The starting design is an antibody Fv modelled against a bacterial GIY-YIG domain-containing protein. Every structure and binding effect described here is a computational prediction, with no experimental measurement behind it.

Target sequence: MKLMKIFYVYILASKKDGFLYTGLTSDLPKRIWEHKEGVAEGHTKSYSIKRLVYYEIHDTFEQAEIREKRIKRWRREWKDRLVEERNPEWNDLYSEICK

Starting design: VH: EVQLVESGGGLVQPGGSLRLSCAASGFDFSDFWMNWVRQAPGKGLEWVGEILDELSDYTTHYAESVKGRFTISRDDSKNSLYLQMNSLKTEDTAVYYCARDSRPSLSENDDDYIDDPWGQGTTVTVSS VL: DIVMTQTPLSLSVTPGQPASISCKSSQSLDGPGDNALLNWVLQKPGQSPQRLIYDVSNRDSGVPDRFSGSGSGTDFTLKISRVEAEDVGVYYCMQYDFLTTFGQGTKLEIK

Predicted complex (target, then binder):
């Protein structure tokens, strides 16, 4: 049982009404730190998208990949609704996942 | 105006290789995922594969029928999409289209995406 | 892979009469709020494919209002309220939820 790996599908925001980025990782605290420090973004089209506003857990990579791609293609209003169901104030959840 | 122009099609023998290009203009190419779609003579549309953007590490996905033989790549500095086809088979004979994905990977709203353009296609014939 | 099944595969219609094309997916395409990543594409004779309807029911610019899309879950429908001669071609449903797949196509002809 100790070899069970979990995968996170997450959403970053630049601000509530700003840009959204959907990602997939097996190590959420590390991945969000990389975004916040700018290590994960090395090109001129980076929009400083750093606030963790949503995450969910999946048991397999395949389930997470399917979910990530679906969310990436959603209309903005559906992404907003998904975030707001659990995080209506659009708080940065980073401190929560680091406890 | 948004345009996608495929090129590089031609006649090739089974087992051969061919590289297709798609030149994009009229939009910010680097913000979009891109697709290749093909249509064999007298047949329906078949998705070949996709390549995502830089923020998604240029991840590629392929239809099972071409996996291991075809490679999709892009050069954002040249607004160009490529399809490298190796080990070609007669069943790969088709018109090949490049197609832009409906939405950019980053968006503040949905109202900016009115068109989902396709190129005019380039013909690949695999025959002895 | 998500298999898309269209019916009918061929349709012959008198001008001015309605037409309906069904598309069924092998698994649910539902997103939040009953939205789905399903498009309808028309290929007119000798032309490249062109999108008509995106995300179930949204008409692209320049598409006449006699075209309408509906459906949810696994069942989707394209309707043409009054078929015109310019509507001839092959209609495809297309899902892009994960790994894009197309239906077989429905050839619409005028009688």
């Amino acid at each position: 049982m100790k070899l069970m790996k979990i995968f996170y599908v997450y959403i970053l925001a630049s601000k509530k009404d700003g840009f959204l980025y959907t990602g997939l990782t097996s190590d959420l605290p590390k991945r969000i730190w990389e975004h916040k420090e700018g290590v994960a973004e090395g090109h001129t089209k980076s929009y400083s998208i750093k606030r963790l506003v949503y995450y969910e857990i999946h048991d397999t990579f395949e389930q997470a990949e399917i979910r990530e791609k679906r969310i990436k293609r959603w209309r903005r209003e559906w992404k907003d609704r998904l975030v707001e169901e659990r995080n209506p104030e659009w708080n940065d959840l980073y401190s929560e996942i680091c406890k | 105006e948004v345009q996608l122009v495929e090129s590089g099609g031609g006649l090739v023998q089974p087992g051969g290789s061919l590289r297709l290009s798609c030149a994009a203009s009229g939009f910010d190419f680097s913000d979009f995922w891109m697709n290749w779609v093909r249509q064999a003579p007298g047949k329906g549309l078949e998705w070949v594969g996709e390549i995502l953007d830089e923020l998604s590490d240029y991840t590629t996905h392929y239809a099972e029928s071409v996996k291991g033989r075809f490679t999709i790549s892009r050069d954002d500095s040249k607004n160009s999409l490529y399809l490298q086809m190796n080990s070609l088979k007669t069943e790969d004979t088709a018109v090949y289209y490049c197609a832009r994905d409906s939405r950019p990977s980053l968006s503040e709203n949905d109202d900016d995406y009115i068109d989902d353009p396709w190129g005019q296609g380039t013909t690949v014939t695999v025959s002895s | 892979d998500i298999v898309m099944t269209q019916t009918p595969l061929s349709l012959s219609v008198t001008p001015g009469q309605p037409a309906s094309i069904s598309c069924k997916s092998s698994q649910s395409l539902d997103g939040p709020g009953d939205n789905a990543l399903l498009n309808w594409v028309l290929q007119k004779p000798g032309q490249s494919p062109q999108r008509l309807i995106y995300d179930v029911s949204n008409r692209d610019s320049g598409v006449p209002d006699r075209f309408s899309g509906s459906g949810s879950g696994t069942d989707f429908t394209l309707k043409i309220s009054r078929v015109e001669a310019e509507d001839v071609g092959v209609y495809y449903c297309m899902q892009y939820d994960f790994l894009t797949t197309f239906g077989q196509g429905t050839k619409l002809e005028i009688k």

Residues are numbered sequentially along each chain, not by an antibody scheme. The Fv sits on a largely helical surface rich in basic and aromatic side chains. Target Arg73 forms salt bridges with heavy-chain Glu50 and Asp101 and lies against heavy-chain Trp33, while light-chain Asp97 and Asp55 pair with target Arg70 and Arg75, respectively. CDR-L1 meets target Trp74 and Trp78, and heavy-chain Leu55 and Leu106 share a patch made of target Phe19, Tyr21, His43 and Tyr47. Each round mutates the parent, meaning the best design so far.

## Round 1

Heavy-chain p.Asp28Thr leaves predicted binding essentially unchanged. Neither side chain at this CDR-H1 position keeps a contact with the target, which may be why the lost charge matters so little. The starting design remains the parent.

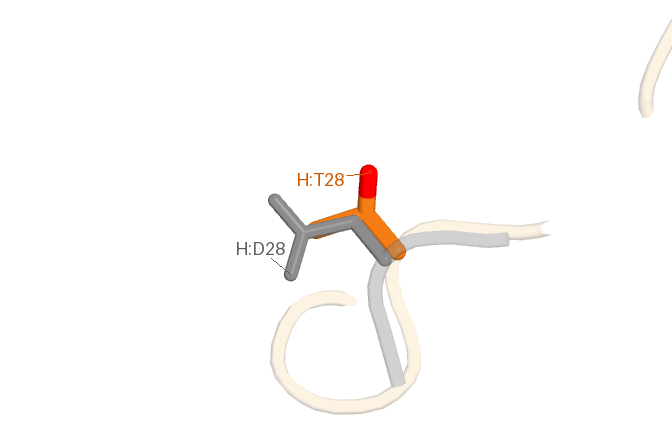
Heavy-chain p.Asp28Thr, with the old side chain in gray overlaid on the new pose and the new one in orange; target residues, blue in close-ups, are too distant to appear. These views use one predicted model apiece and draw its polar contacts as dashes; the text goes by what most predictions agree on, which may be fewer bonds.

## Round 2

With light-chain p.Asp30Leu + p.Pro32Tyr + p.Phe98Leu, the modelled interface improves greatly. In CDR-L1, Pro32 reaches only target Trp74 and Trp78; tyrosine keeps both, extends to target Arg81, Leu82 and Glu85, and hydrogen-bonds to that glutamate. Light-chain Leu30 lies against target Arg70, and the backbone hydrogen bond at this position moves from Arg70 to Trp74. In CDR-L3, Leu98 gives up the phenylalanine's packing against target Ile66 and Lys69.

The tyrosine's wider coverage is a plausible source of the gain, but the pose shifts and no mutation is tested alone. All three are carried forward.

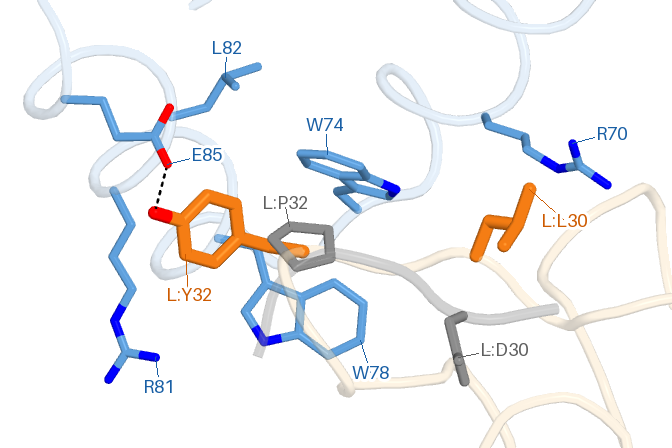
Light-chain p.Pro32Tyr + p.Asp30Leu beside target Arg70, Trp74, Trp78, Arg81, Leu82 and Glu85.

## Round 3

Heavy-chain p.Ser56Asp + light-chain p.Tyr54Glu is predicted to strengthen binding. In the parent, CDR-H2 Ser56 has no stable contact and light-chain framework Tyr54 only grazes target Arg75. The new aspartate forms a salt bridge with target Lys72, despite the like charge of target Glu68 nearby, and the glutamate forms one with Arg75. The pose shifts again, and heavy-chain Asp101 pairs with target Arg73. A better charge match to this basic surface is the likely reason, and both mutations enter the parent.

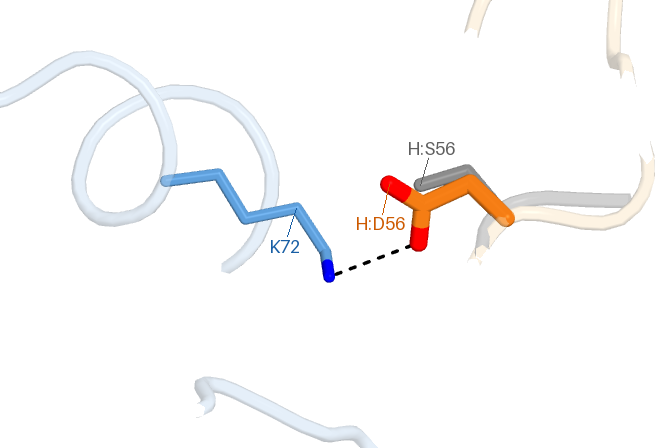
Heavy-chain p.Ser56Asp with target Lys72, the old binder superposed on the new pose.

## Round 4

Light-chain p.Ser28Met scores below the parent. Serine and methionine both just brush target Arg70 from CDR-L1, so the contacts do not explain the drop. Serine stays.

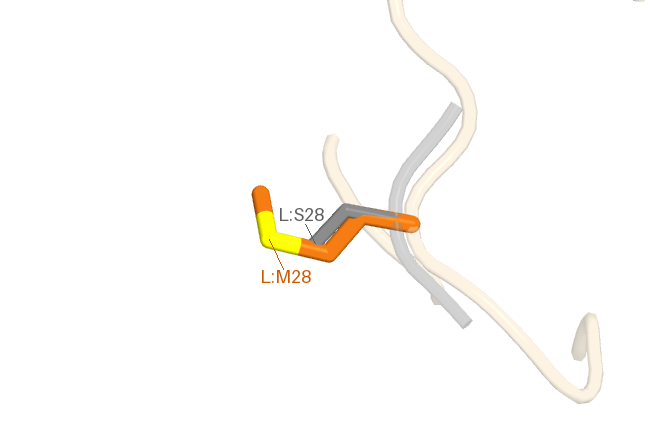
Light-chain p.Ser28Met, with no target residue near enough to be drawn.

## Round 5

Under heavy-chain p.Ser30Lys + p.Asp101Thr + light-chain p.Ala36Ile, predicted binding is sharply reduced. Threonine in CDR-H3 cannot replace the aspartate's salt bridge to target Arg73, and heavy-chain Arg103 loses its hydrogen bond to that residue's backbone. Heavy-chain position 30 stays out of contact, while light-chain position 36 loses a faint touch on target Trp78. Removing an acid beside Arg73 may be the main cost, though it is not isolated. The parent stands.

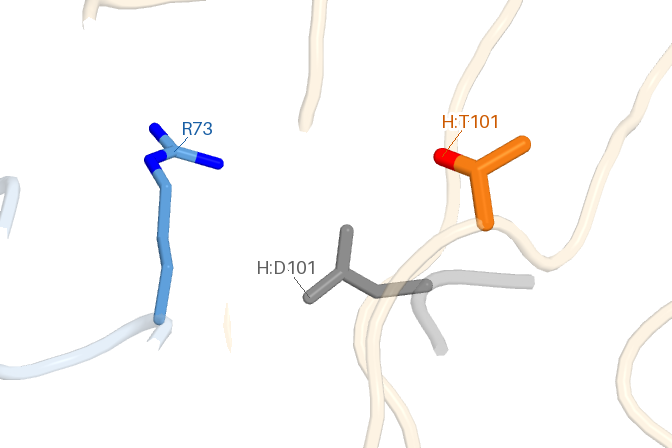
Heavy-chain p.Asp101Thr next to target Arg73.

## Round 6

Light-chain p.Asp97Tyr scores far below the parent. The tyrosine in CDR-L3 still lies against target Arg70, but offers a hydrogen bond where aspartate makes a salt bridge. Other packing is lost too, including light-chain Leu30 on target Arg70 and light-chain Leu37 on target Arg73. This single mutation suggests that a bulky, neutral group is a poor substitute for a compact carboxylate here, and it is discarded.

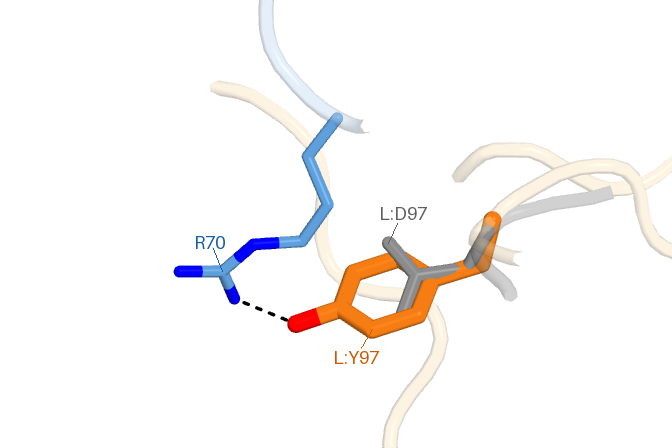
Light-chain p.Asp97Tyr next to target Arg70.

## Round 7

With light-chain p.Leu30Pro + p.Tyr96Phe, the modelled interface deteriorates severely. Proline retains little of the leucine's contact with target Arg70, and light-chain Tyr32 stops packing against target Glu85. In CDR-L3, position 96 exchanges packing on target Arg73 for a backbone hydrogen bond. Proline's constrained backbone may distort CDR-L1, although the two effects cannot be separated. Neither mutation is kept.

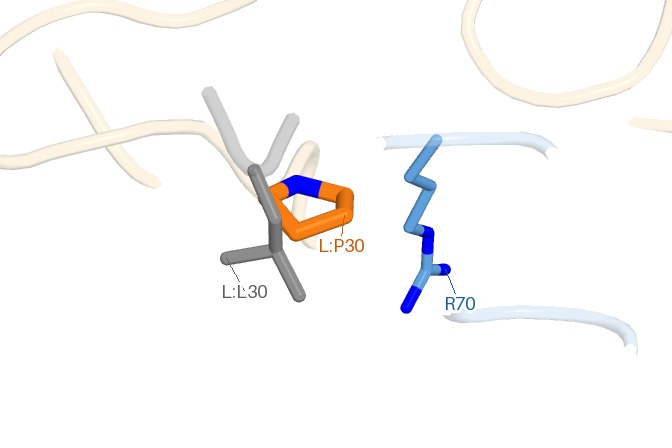
Light-chain p.Leu30Pro with target Arg70.

## Round 8

Heavy-chain p.Leu106Ser + light-chain p.Glu54Tyr + p.Asp55Glu is predicted to weaken binding. The CDR-H3 leucine rests on target Tyr21, Tyr47 and Ile49, whereas serine meets target Phe19. Returning light-chain position 54 to tyrosine removes a salt bridge to target Arg75, while its neighbour Glu55 preserves the aspartate's contacts with target Arg75 and Trp78. The missing charge pair is one reasonable explanation among these combined changes. The parent is retained.

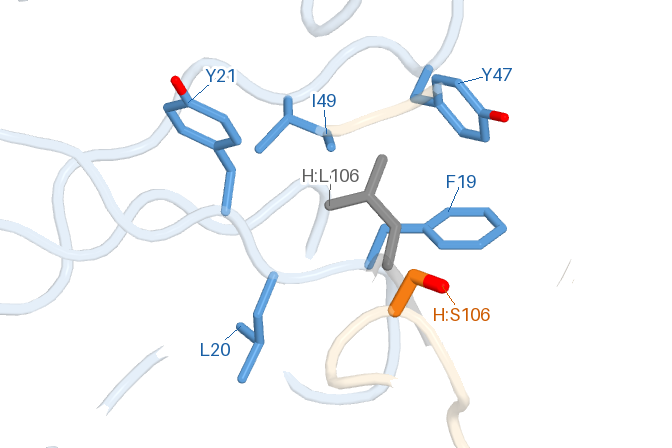
Heavy-chain p.Leu106Ser among target Phe19, Leu20, Tyr21, Tyr47 and Ile49.

## Round 9

Heavy-chain p.Ser30Arg + light-chain p.Ser28Ile + p.Asn58Gly scores below the parent. Heavy-chain position 30 has no lasting contact in either form, and the light-chain mutations remove only marginal contacts with target Arg70 and Arg75, respectively. These small differences leave the decline unexplained, and the set is dropped.

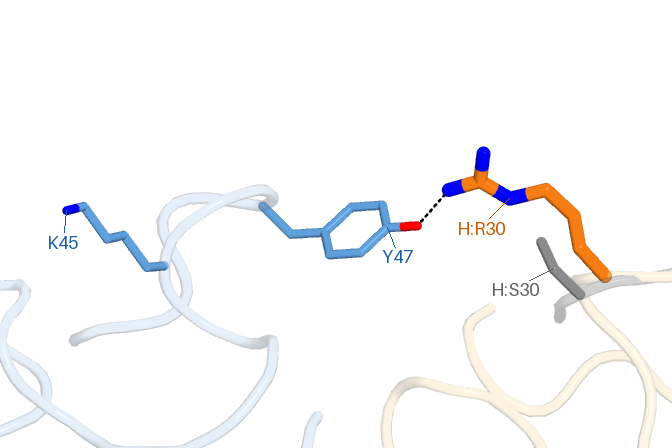
Heavy-chain p.Ser30Arg with target Lys45 and Tyr47.

## Round 10

After heavy-chain p.Asp28Gly + p.Ser105Thr + p.Ser107Lys, predicted binding is about the same. In CDR-H3, Lys107 trades the serine's backbone hydrogen bond to target Arg76 for packing on that residue and salt bridges with target Asp17 and Asp80. Heavy-chain Thr105 skims the surface, and Gly28 stays clear of it. The pose shifts and heavy-chain Asp101 loses its bridge to target Arg73, so gains and losses may cancel. The parent does not change.

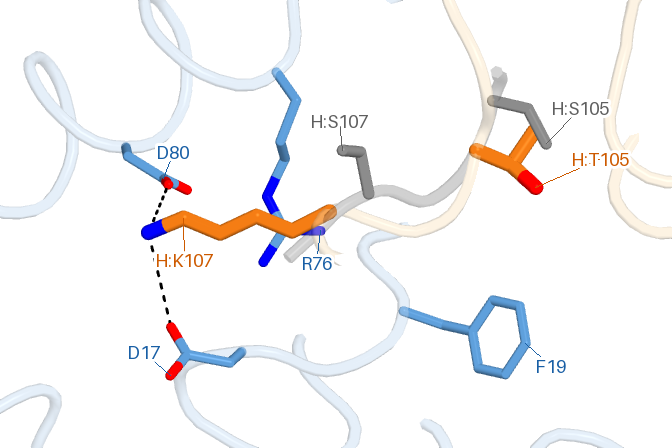
Heavy-chain p.Ser107Lys + p.Ser105Thr with target Asp17, Phe19, Arg76 and Asp80, the old binder superposed on the new pose.

## Round 11

Heavy-chain p.Trp33Val + light-chain p.Gly31Leu + p.Ala36Phe is predicted to weaken binding greatly. The CDR-H1 tryptophan lies against target Lys72 and Arg73, and valine holds neither. The larger CDR-L1 residues add nothing in return, losing even the slight contacts that glycine and alanine make around target Trp78. An indole ring suits long cationic side chains, so its removal probably contributes, though the added light-chain bulk could also matter. None of the three is adopted.

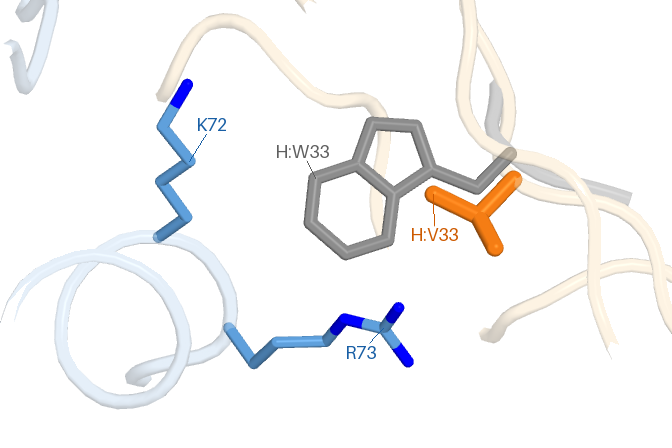
Heavy-chain p.Trp33Val beside target Lys72 and Arg73.

## Round 12

Heavy-chain p.Leu106Val scores roughly level with the parent. Valine leaves target Tyr21, Tyr47 and Ile49 for Phe19, while heavy-chain Arg103 gains packing and a hydrogen bond at target Trp74. The leucine's particular contacts therefore seem replaceable, which cautions against blaming their loss for round 8. Leucine remains in the parent.

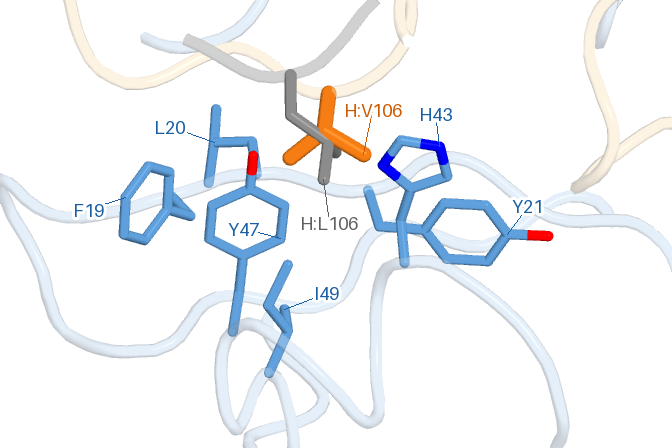
Heavy-chain p.Leu106Val among target Phe19, Leu20, Tyr21, His43, Tyr47 and Ile49.

## Round 13

With heavy-chain p.Leu55Tyr + light-chain p.Gly31Asn + p.Asn35Met, the modelled interface deteriorates sharply. The CDR-H2 tyrosine hydrogen-bonds to target His43 but loses the leucine's packing on target Tyr21, and heavy-chain Asp56 no longer packs against target Lys72. Light-chain Met35 keeps the contact with target Trp78, whereas Asn31 has no stable partner. As in round 11, a large loss accompanies replacement of light-chain Gly31, so the loop may need its flexibility, but neither round isolates it. The parent carries on.

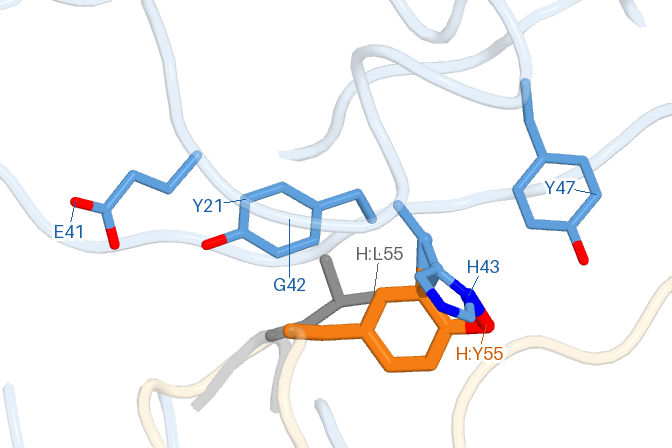
Heavy-chain p.Leu55Tyr with target Tyr21, Glu41, Gly42, His43 and Tyr47.

## Round 14

Heavy-chain p.Leu55Ser + p.Asp56Asn + light-chain p.Asp55Glu leaves predicted binding much reduced. Serine gives up most of the leucine's contact with target Tyr21 and His43, and asparagine turns the salt bridge to target Lys72 into a hydrogen bond. Light-chain Glu55 still pairs with target Arg75, but light-chain Glu54 no longer does. Losing nonpolar packing and charge pairing together probably accounts for the size of the fall. The mutations are set aside.

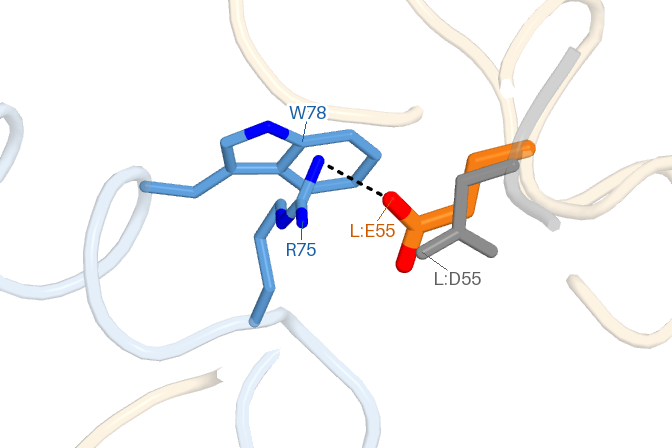
Light-chain p.Asp55Glu beside target Arg75 and Trp78.

## Round 15

With light-chain p.Tyr96Arg, predicted binding is improved. The CDR-L3 tyrosine rests against target Arg73, which the arginine hardly touches. Elsewhere, heavy-chain Glu54 gains a backbone hydrogen bond to target His43 and heavy-chain Leu55 reaches target Thr44, while the losses include the bridge from heavy-chain Asp101 to target Arg73. The local contacts do not explain the gain, which may be indirect. The mutation is kept.

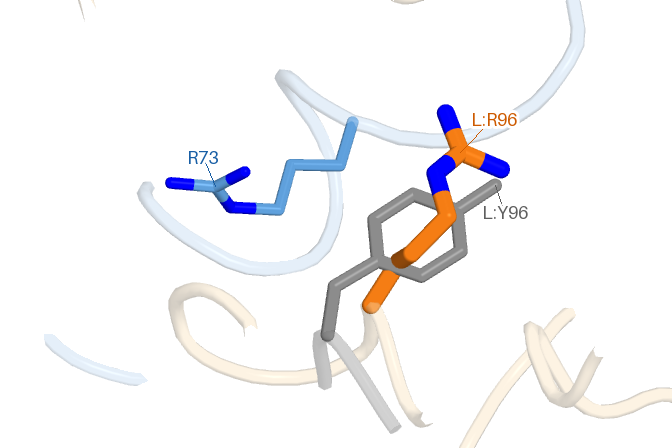
Light-chain p.Tyr96Arg next to target Arg73.

## The final design and what the target favors

The round 15 variant is the best of the series, scoring far above the start with a confidently predicted interface. It carries heavy-chain p.Ser56Asp and light-chain p.Asp30Leu + p.Pro32Tyr + p.Tyr54Glu + p.Tyr96Arg + p.Phe98Leu.

Final design: VH: EVQLVESGGGLVQPGGSLRLSCAASGFDFSDFWMNWVRQAPGKGLEWVGEILDELDDYTTHYAESVKGRFTISRDDSKNSLYLQMNSLKTEDTAVYYCARDSRPSLSENDDDYIDDPWGQGTTVTVSS VL: DIVMTQTPLSLSVTPGQPASISCKSSQSLLGYGDNALLNWVLQKPGQSPQRLIEDVSNRDSGVPDRFSGSGSGTDFTLKISRVEAEDVGVYYCMQRDLLTTFGQGTKLEIK

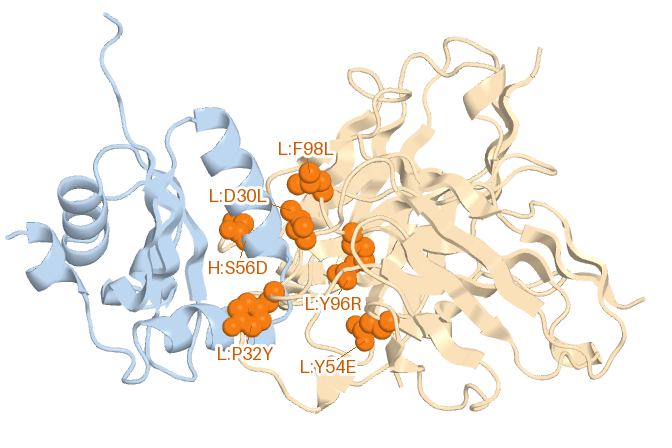
The whole final complex, with the target in pale blue, the binder in pale orange and the side chains that differ from the start as orange spheres.

The predictions favor acids facing the target's basic residues. The clearest case is light-chain Asp97 at target Arg70. The final model also pairs heavy-chain Asp56 and Glu50 with target Lys72 and Arg73, and light-chain Asp55 with target Arg75. Combined mutations lend support to light-chain Glu54 and heavy-chain Asp101, although neither holds a salt bridge in that model.

Around these charges, the predictions favor aromatic and aliphatic packing: light-chain Tyr32 across target Trp74, Trp78 and Leu82 with a hydrogen bond to Glu85, heavy-chain Trp33 against target Lys72 and Arg73, light-chain Leu30 on target Arg70, and heavy-chain Leu55 by target Tyr21 and His43. Heavy-chain position 106 accepts leucine or valine, and light-chain position 96 scores better as arginine than as tyrosine.

The changes to avoid on direct computed evidence are tyrosine at light-chain position 97 and methionine at light-chain position 28. Less certainly, because they come in groups, the predictions disfavor neutralizing the other interface acids tested, shrinking heavy-chain Trp33, putting serine or tyrosine at heavy-chain position 55, placing proline at light-chain position 30 and replacing light-chain Gly31.